The site on this amidohydrolase from Terriglobia poses a mixed chemical problem. Its proline-rich loops and neighboring strands place nonpolar side chains beside hydroxyls, charged groups and exposed backbone. A binder has to cover the nonpolar patches while replacing the hydrogen bonds that the polar groups would otherwise make with water.

Target sequence: MSRSILLLIAALLVSCGSPSAPSPVKVIVGAQLDPGHDRPRLEHSVIVIREGKFEAVGPQASTPVPKGAQITSGMGKLITPAPSSALIAAGEPADLVLRNAATKSAEMIMHDGEWLK

The starting design, an antibody Fv: VH: DVQLQESGPSLVKPSQTLSLTCSVTGDSISEDAWSWIRKFPGNRLEYMGYVNASGDTYYNPSLKSRISITRDTSKNQYYLDLNSVTTEDTATYYCANQEYGYWGQGTLVTVSA VL: DIVLTQSPATLSVTPGNSVSLSCRASQSIINYLHWYQQKSHESPRLLIKYANTLESGIPSRFSGSGSGTDFTLSINSVETEDFGMYFCQQTTGDPLTFGGGTKLEIK

The two are predicted to dock like this:
């Protein structure tokens, strides 16, 4: 286990390129958001995900999108916590379910800031 | 510095389409939401809609059948089309990025025969 | 629609005195309430974001408070440049809505 980490570090140093790349910043724009814990739903949200955590969660009209982020359209979608008892808020682990807003059917799941199939 | 500037006709006849352009300098419209907001005589503000970072649009339901917001990221411009105008659409029209509090100067559009 | 009710409609004040402006929402908007100033012949100017976060370049005599449904903009020691219209806006629900405004005028 520890050997894999050391090999990754050595490979990145040898590349002489850009710094070791953490996961890119991901942003979901426009989704309905049910943040959990009986907090009111946002009709259109921006959710910023950095290094496995929510960096920002707020209304689309007032929440900036970082430059260079991977942008996913959430229009027509509903985002809910994963698990259902969790809270989608800044500082929390980036776990969520992306659903069709009309049917509520789950379409995609994010765990630790990475989309699962 | 970020600047937004509205342009278009100041007079439109009833039943025509009101078309406005917002030209943005100092920031890219490919990021954030870019809005149209209007102020009626009597100081009532109405949020009309926006185009977001993914290119999707939101429209105030009161305008949904009449409004279209589009963008051209190569020109760093976004646009308002409001169809079938009446004298009730006389207002000062603003383009805005509310995430950072940027507003254009506003342009008065009068709808009159 | 989420209705924002601002009171009073007009507030007359002598420069140097302090004032508070009220904005009440018809349902909880958490802290997604923003304050704008609009002087004659100018565009709206964002003062306060998220109920209590002062925007860069706004004088510290402005402050915001409240959450849920009741919000207040406070101006300590009003200056002559502060006269004009003040609007609150919510960003939680569709449509996005503004309050009807409070006119701050010289007494």
């Amino acid at each position: 286990m520890s050997r894999s980490i050391l090999l990754l570090i050595a490979a990145l140093l040898v590349s002489c390129g850009s710094p070791s790349a953490p996961s890119p910043v991901k942003v979901i724009v426009g989704a309905q958001l049910d943040p959990g814990h009986d907090r009111p739903r946002l009709e259109h949200s921006v959710i910023v995900i950095r290094e496995g955590k929510f960096e920002a969660v707020g209304p689309q009209a007032s929440t900036p999108v970082p430059k260079g982020a991977q942008i996913t359209s959430g229009m027509g979608k509903l985002i809910t916590p994963a698990p259902s008892s969790a809270l989608i808020a800044a500082g929390e682990p980036a776990d969520l379910v992306l659903r069709n807003a009309a049917t509520k059917s789950a379409e995609m799941i994010m765990h630790d800031g990475e989309w699962l199939k | 510095d970020v600047q937004l500037q509205e342009s278009g006709p100041s007079l439109v006849k009833p039943s025509q389409t009101l078309s406005l352009t917002c030209s943005v300098t100092g920031d890219s419209i490919s990021e954030d939401a870019w809005s149209w907001i209007r102020k009626f005589p009597g100081n009532r503000l109405e949020y009309m809609g926006y185009v977001n970072a993914s290119g999707d649009t939101y429209y105030n339901p009161s305008l949904k059948s009449r409004i279209s917001i589009t963008r051209d990221t190569s020109k760093n411009q976004y646009y308002l089309d409001l169809n079938s105008v009446t004298t009730e659409d006389t207002a000062t029209y603003y383009c805005a990025n509310q995430e950072y509090g940027y507003w254009g100067q506003g342009t008065l559009v009068t709808v009159s025969a | 629609d989420i209705v924002l009710t601002q009171s009073p409609a007009t507030l007359s004040v002598t420069p140097g005195n302090s004032v508070s402006l009220s904005c009440r929402a018809s349902q909880s908007i958490i802290n997604y309430l923003h304050w704008y100033q609009q002087k004659s012949h100018e565009s709206p100017r964002l003062l306060i974001k998220y109920a209590n976060t002062l925007e860069s370049g706004i004088p510290s005599r402005f402050s915001g408070s409240g959450s849920g449904t009741d919000f207040t903009l406070s101006i300590n020691s009003v200056e002559t440049e502060d006269f004009g219209m003040y609007f609150c806006q919510q960003t939680t629900g569709d449509p996005l809505t503004f309050g009807g405004g409070t006119k701050l005028e010289i007494k």

Binder residues carry H: or L: for the heavy or light chain, and target residues have no prefix. Numbering is sequential along each chain. All structures and binding outcomes described here come from computation, not measurement. Each candidate is built on and compared with the baseline, the best design up to that point.

## Candidate 1: H:Asn52 and L:Tyr32

H:Asn52Thr/L:Tyr32Ile is strongly disfavored by the calculation. In the baseline, H:Asn52 in CDR-H2 hydrogen-bonds to Gln60, while L:Tyr32 in CDR-L1 lies against Leu42, Gly58 and Pro59. The candidate cannot be placed reliably on the target. Both replacements are shorter and branched, and either could be responsible. The starting design remains the baseline.

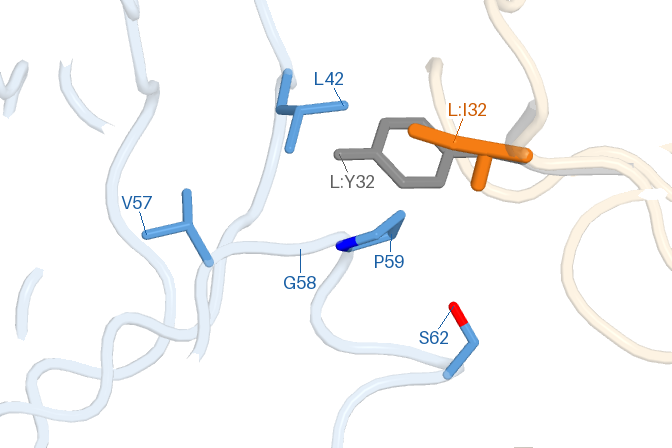
L:Tyr32Ile overlaid on the baseline pose, with the old side chain gray, the new one orange, and target residues including Leu42, Gly58 and Pro59 blue. Throughout, dashed lines are the polar contacts of just the one model drawn; a bond that most other predictions lack is treated as absent in the text.

## Candidate 2: L:Lys49

L:Lys49Thr is predicted to be severely damaging and is discarded. This framework lysine rests against Ser62 and hydrogen-bonds to its backbone. With threonine, no dependable binding mode emerges. The long, positively charged side chain probably supplies reach or charge that threonine cannot, even though it lies outside the CDRs.

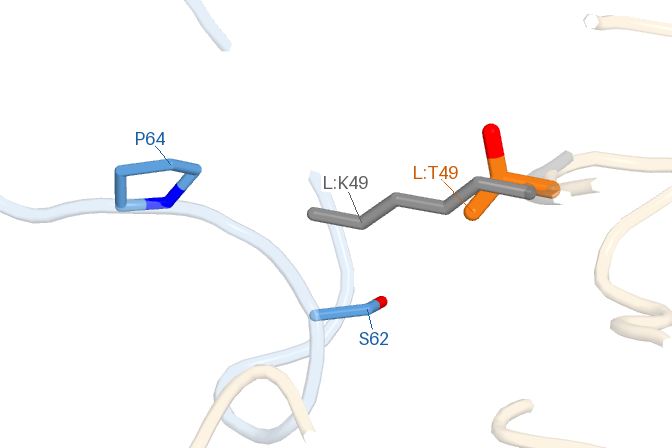
L:Lys49Thr overlaid on the baseline pose, with Ser62 and Pro64.

## Candidate 3: H:Asp56

The calculation favors H:Asp56Glu, which enters the baseline. Like aspartate, the CDR-H2 glutamate hydrogen-bonds to Ser73 and contacts Met75. Elsewhere, H:Ser54 leaves Ser73, and the hydrogen bonds from L:Lys49 to the Ser62 backbone and from L:Tyr50 to Thr63 disappear. The extra methylene may let the carboxylate reach Ser73 more comfortably, but the contacts alone do not explain the gain.

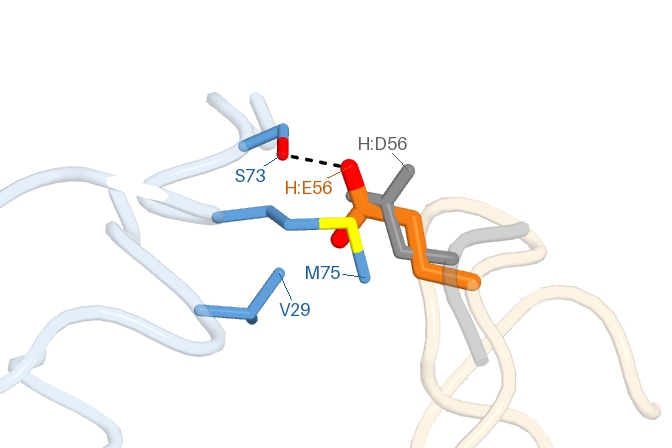
H:Asp56Glu beside Val29, Ser73 and Met75.

## Candidate 4: H:Tyr58 and H:Tyr100

H:Tyr58Ala/H:Tyr100Phe is predicted to be highly damaging and is not kept. H:Tyr58 in CDR-H2 covers His44 and Gln60 in the baseline, and H:Tyr100 in CDR-H3 meets Pro64. The candidate gives no trustworthy complex. One mutation removes a whole ring and the other a hydroxyl, and this pairing cannot separate their costs.

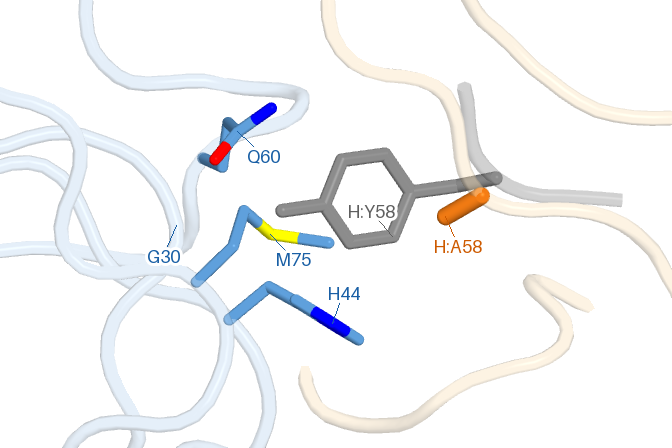
H:Tyr58Ala with His44, Gln60 and Met75.

## Candidate 5: H:Glu56 and L:Tyr32

The calculation strongly disfavors H:Glu56Leu/L:Tyr32Val, so the baseline stands. Leucine cannot reproduce the hydrogen bond from H:Glu56 to Ser73, and valine offers much less surface to Leu42 and Pro59 than L:Tyr32 does. Either loss could matter, but the modelled complex is too uncertain to show the new contacts.

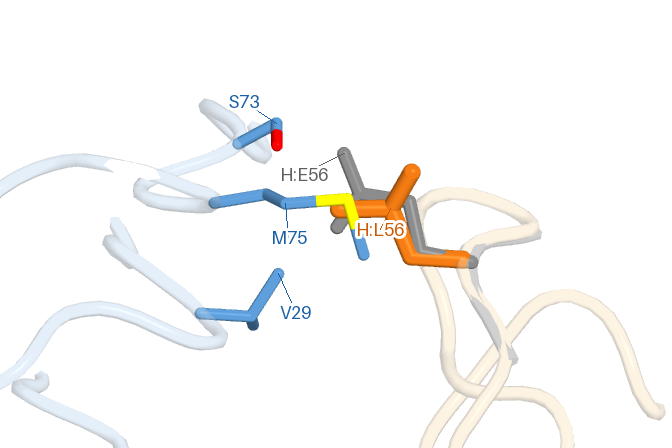
H:Glu56Leu superimposed on the baseline pose, near Val29, Ser73 and Met75.

## Candidate 6: L:Tyr32

L:Tyr32Val alone is also strongly disfavored and is dropped. Removing the ring that lies on Leu42 and Pro59 is enough to leave the binder without a reliable placement, so the preceding result says little about H:Leu56. Aromatic faces pack well against proline, and a smaller aliphatic side chain probably cannot span this patch.

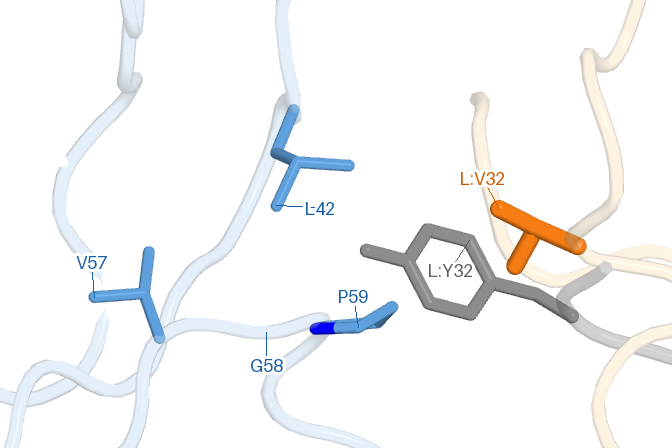
L:Tyr32Val with Leu42, Val57, Gly58 and Pro59.

## Candidate 7: H:Glu31 and L:Thr92

H:Glu31Asp/L:Thr92Gly is predicted to be advantageous, and both mutations are carried forward. In CDR-H1, aspartate keeps the salt bridge to Lys67, shifts its packing from Lys67 to Val65 and gives up a hydrogen bond to the Gly68 backbone. In CDR-L3, threonine only grazes Leu42, and glycine is similarly peripheral to Arg41 and Leu42. L:Tyr50 gains hydrogen bonds to Ser62 and Thr63, and L:Thr91 gains contact with Pro59. The light chain may be better seated, though neither mutation can be credited separately.

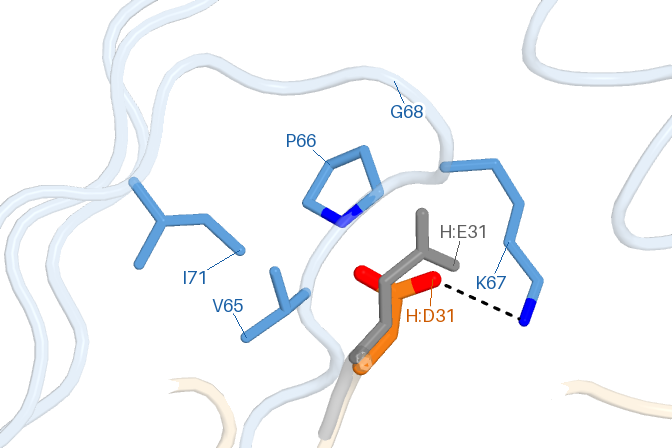
H:Glu31Asp with Val65, Lys67 and Gly68.

## Candidate 8: L:Ile30

L:Ile30Thr is favored by the calculation and joins the baseline. Both side chains at this CDR-L1 position touch Pro40, so the contacts offer no explanation. A smaller, more polar residue may simply suit the edge of the interface.

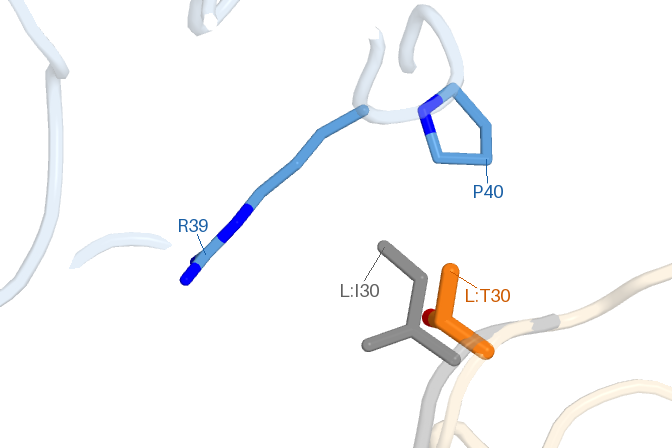
L:Ile30Thr beside Arg39 and Pro40.

## Candidate 9: H:Tyr100

On its own, H:Tyr100Phe is predicted to be severely damaging and is rejected. Tyrosine rests on Pro64, whereas phenylalanine only brushes Ala61. H:Gln98 gains contact with Ala61 and hydrogen bonds to the Gln60 and Thr63 backbone. However, Gln60 loses its hydrogen bond with H:Tyr50 and its packing with H:Tyr58, and H:Asp31 leaves Val65. The ring's polarity may help position CDR-H3, although the hydroxyl has no modelled bond to the target.

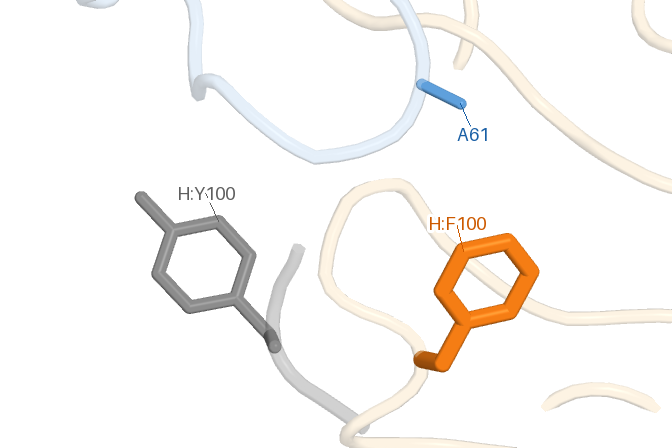
H:Tyr100Phe near Ala61, with the baseline binder laid onto the candidate's pose.

## Candidate 10: H:Asp31 and L:Thr91

H:Asp31Ile/L:Thr91Lys is heavily disfavored by the calculation, and neither mutation is kept. In the baseline, H:Asp31 touches Val65, while L:Thr91 in CDR-L3 fits against Pro59 and hydrogen-bonds to Ser62. No credible bound arrangement is found for the candidate. Lysine may crowd the target loop, or removing an acid near Lys67 may be costly.

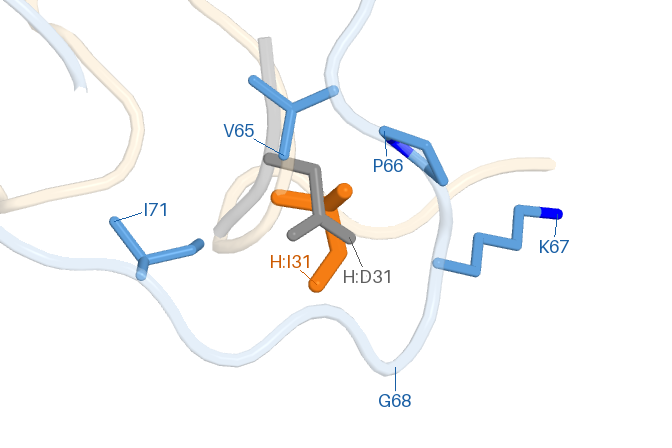
H:Asp31Ile with Val65, Lys67 and Ile71.

## Candidate 11: H:Tyr100

The calculation favors H:Tyr100His, giving a new baseline. Histidine preserves the contact with Pro64, and L:Tyr50 now also packs against Ser62. Tyrosine and histidine both carry polar groups that phenylalanine lacks, which suggests a preference for a polar ring. The smaller imidazole may fit more easily.

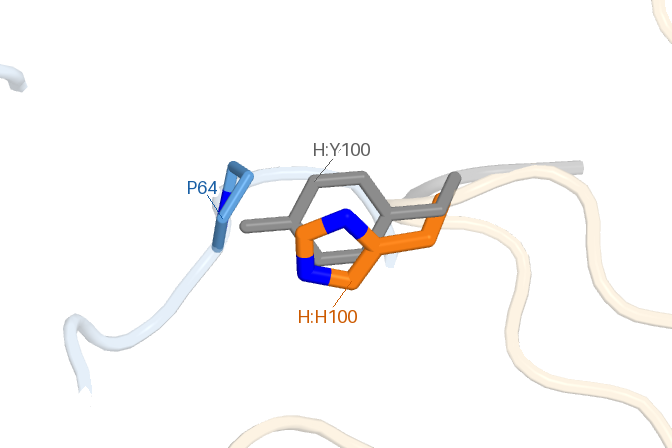
H:Tyr100His beside Pro64.

## Candidate 12: H:Tyr50

H:Tyr50Phe is predicted to be highly damaging, so tyrosine stays. This CDR-H2 residue hydrogen-bonds to Gln60 and lies against Gln60 and Ala61. Phenylalanine contacts His44 and Gln60 but cannot form the bond, and H:Tyr58 also loses contact with Gln60. Covering the glutamine amide without giving it this polar partner is a likely source of the penalty.

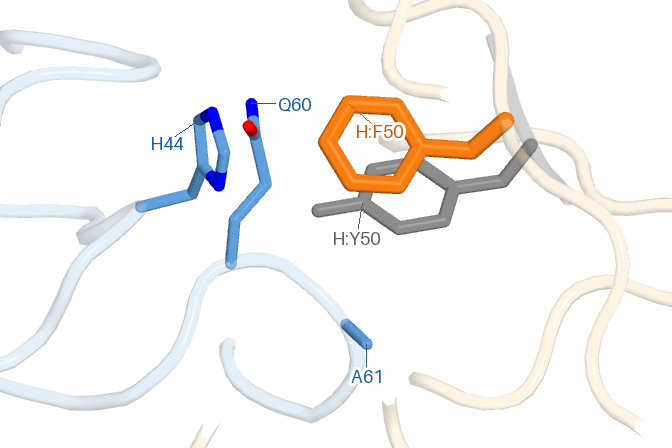
H:Tyr50Phe with His44, Gln60 and Ala61.

## Candidate 13: L:Glu55

L:Glu55Gln is predicted to be tolerated, with essentially no change, and is not adopted. Neither residue at this CDR-L2 position makes a persistent target contact. L:Lys49 regains its hydrogen bond to the Ser62 backbone without evident benefit, so that bond alone probably does not explain the lysine's importance.

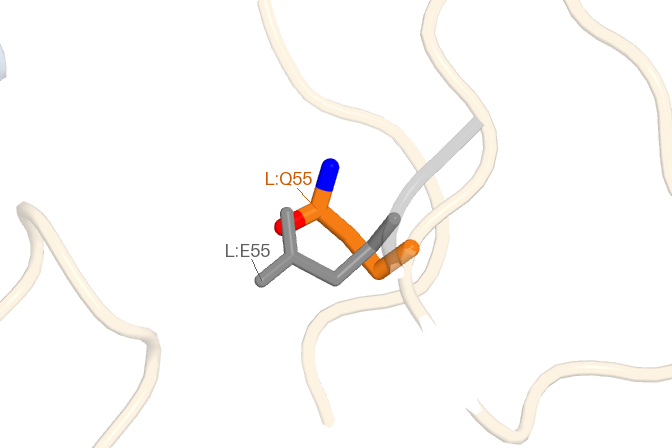
L:Glu55Gln, with no target residue close enough to be drawn.

## Candidate 14: H:Glu99 and L:Thr91

H:Glu99Gln/L:Thr91Glu is predicted to be advantageous, and the pair enters the baseline. In CDR-H3, glutamine retains the packing along Ala61 to Pro64 and adds hydrogen bonds to the backbone of Gln60 and Ala61. L:Glu91 keeps threonine's contacts with Pro59 and Ser62, including the bond to the serine hydroxyl. It also reaches Ala61 and bonds to the backbone of Ala61 and Ser62.

An amide can donate hydrogen bonds to backbone carbonyls, whereas a carboxylate accepts them from backbone NH groups. The pair plausibly satisfies the loop in complementary ways, but the individual contributions are unresolved.

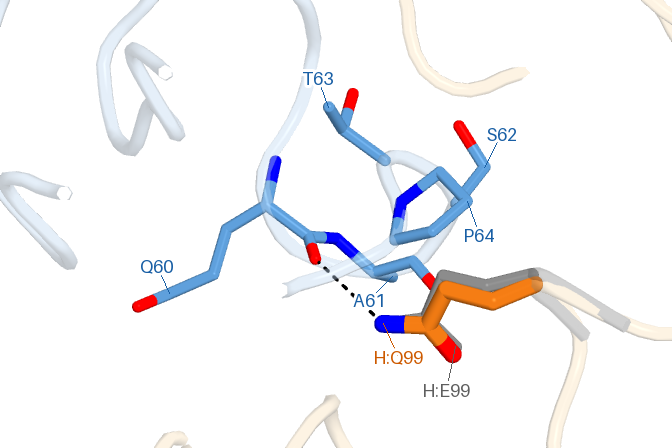
H:Glu99Gln along the target segment from Gln60 to Pro64.

## Candidate 15: H:Gln99 and H:His100

The calculation disfavors H:Gln99Asp/H:His100Tyr, leaving the baseline in place. Aspartate still touches Ser62 and Pro64, but trades glutamine's bonds to the Gln60 and Ala61 backbone for one to the Thr63 backbone. Tyrosine contacts Pro64 as histidine does. The shorter acid may match the loop less well, although reversing the previously favored histidine mutation could also account for the decline.

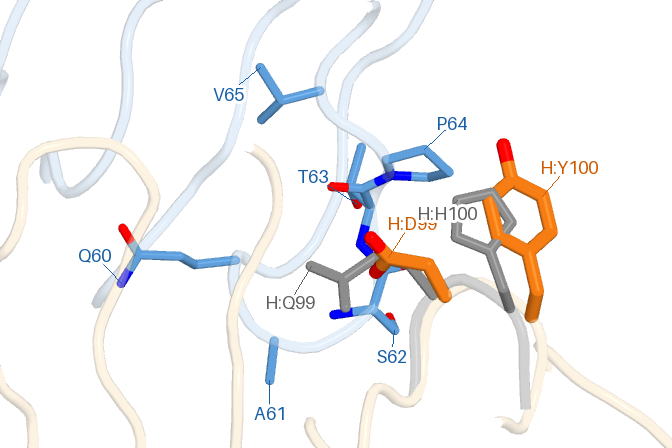
H:Gln99Asp/H:His100Tyr with the target segment from Gln60 to Val65.

## Candidate 16: H:Asp32

H:Asp32Tyr is neutral in the calculation and is not carried forward. In CDR-H1, a hydrogen bond to the Val65 backbone gives way to packing against Val65, while H:Asp31 and H:Ala53 leave that residue for the Gly68 backbone and Ile71, respectively. H:Asp27 touches Lys67 but loses its salt bridge. These gains and losses appear to cancel.

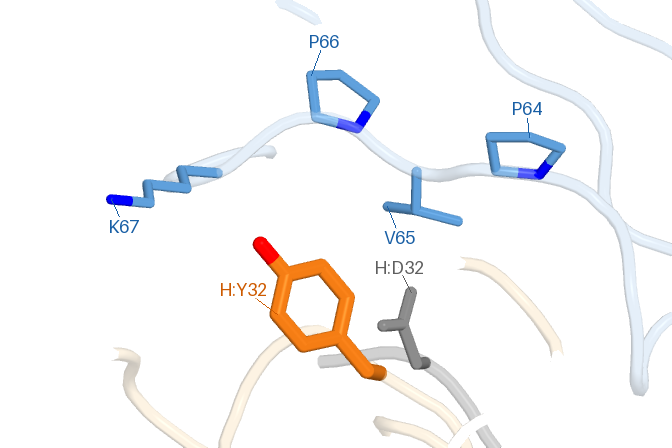
H:Asp32Tyr with Pro64, Val65, Pro66 and Lys67.

## Candidate 17: L:Asp94

L:Asp94Glu is predicted to be tolerated without benefit, so aspartate remains. The longer CDR-L3 acid keeps the hydrogen bond to His44 and adds packing against Glu43 and His44. H:Ala53 gains contact with Ile71, but H:Tyr58 loses His44 and Gln60, which may offset the additions.

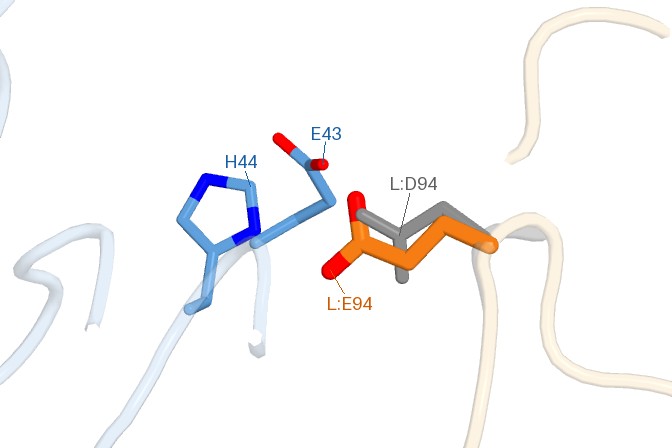
L:Asp94Glu beside Glu43 and His44.

## The resulting design

The best design overall is candidate 14, which the calculation strongly favors over the start and models with a confident interface. It carries H:Glu31Asp/H:Asp56Glu/H:Glu99Gln/H:Tyr100His and L:Ile30Thr/L:Thr91Glu/L:Thr92Gly.

Final sequence: VH: DVQLQESGPSLVKPSQTLSLTCSVTGDSISDDAWSWIRKFPGNRLEYMGYVNASGETYYNPSLKSRISITRDTSKNQYYLDLNSVTTEDTATYYCANQQHGYWGQGTLVTVSA VL: DIVLTQSPATLSVTPGNSVSLSCRASQSITNYLHWYQQKSHESPRLLIKYANTLESGIPSRFSGSGSGTDFTLSINSVETEDFGMYFCQQEGGDPLTFGGGTKLEIK

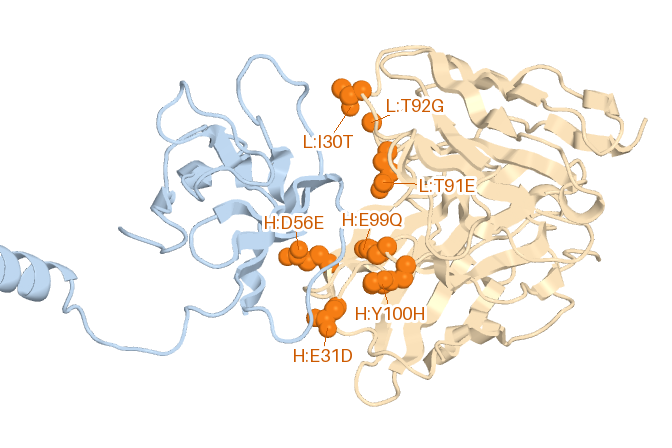
The whole final complex, with the target pale blue, the binder pale orange and the side chains that differ from the start as orange spheres.

## What the target asks of a binder

The predictions favor a binder that surrounds the Pro59 to Pro64 loop with rings and hydrogen-bonding groups. Gln60 is held by H:Tyr50 and H:Asn52, with H:Tyr58 alongside, and Ser62 by L:Lys49, L:Tyr50 and L:Glu91. An amide at H:99 and an acid at L:91, favored as a pair, engage the loop's backbone. The flanking prolines are best served by tyrosine at L:32 and a polar ring at H:100, where histidine is the best of those tried.

Around this center, the predictions favor glutamate at H:56 for Ser73 and Met75, threonine at L:30 for Pro40, and H:Asp31 together with L:Gly92. H:Asp27 supplies a countercharge for Lys67. There is latitude at H:32 for aspartate or tyrosine, at L:55 for glutamate or glutamine, and at L:94 for either acid facing His44.

The clearest changes to avoid, each predicted to be severely damaging alone, are phenylalanine at H:50 or H:100, valine at L:32 and threonine at L:49. Around the central loop, the calculation favors side chains that keep both their reach and their polar groups.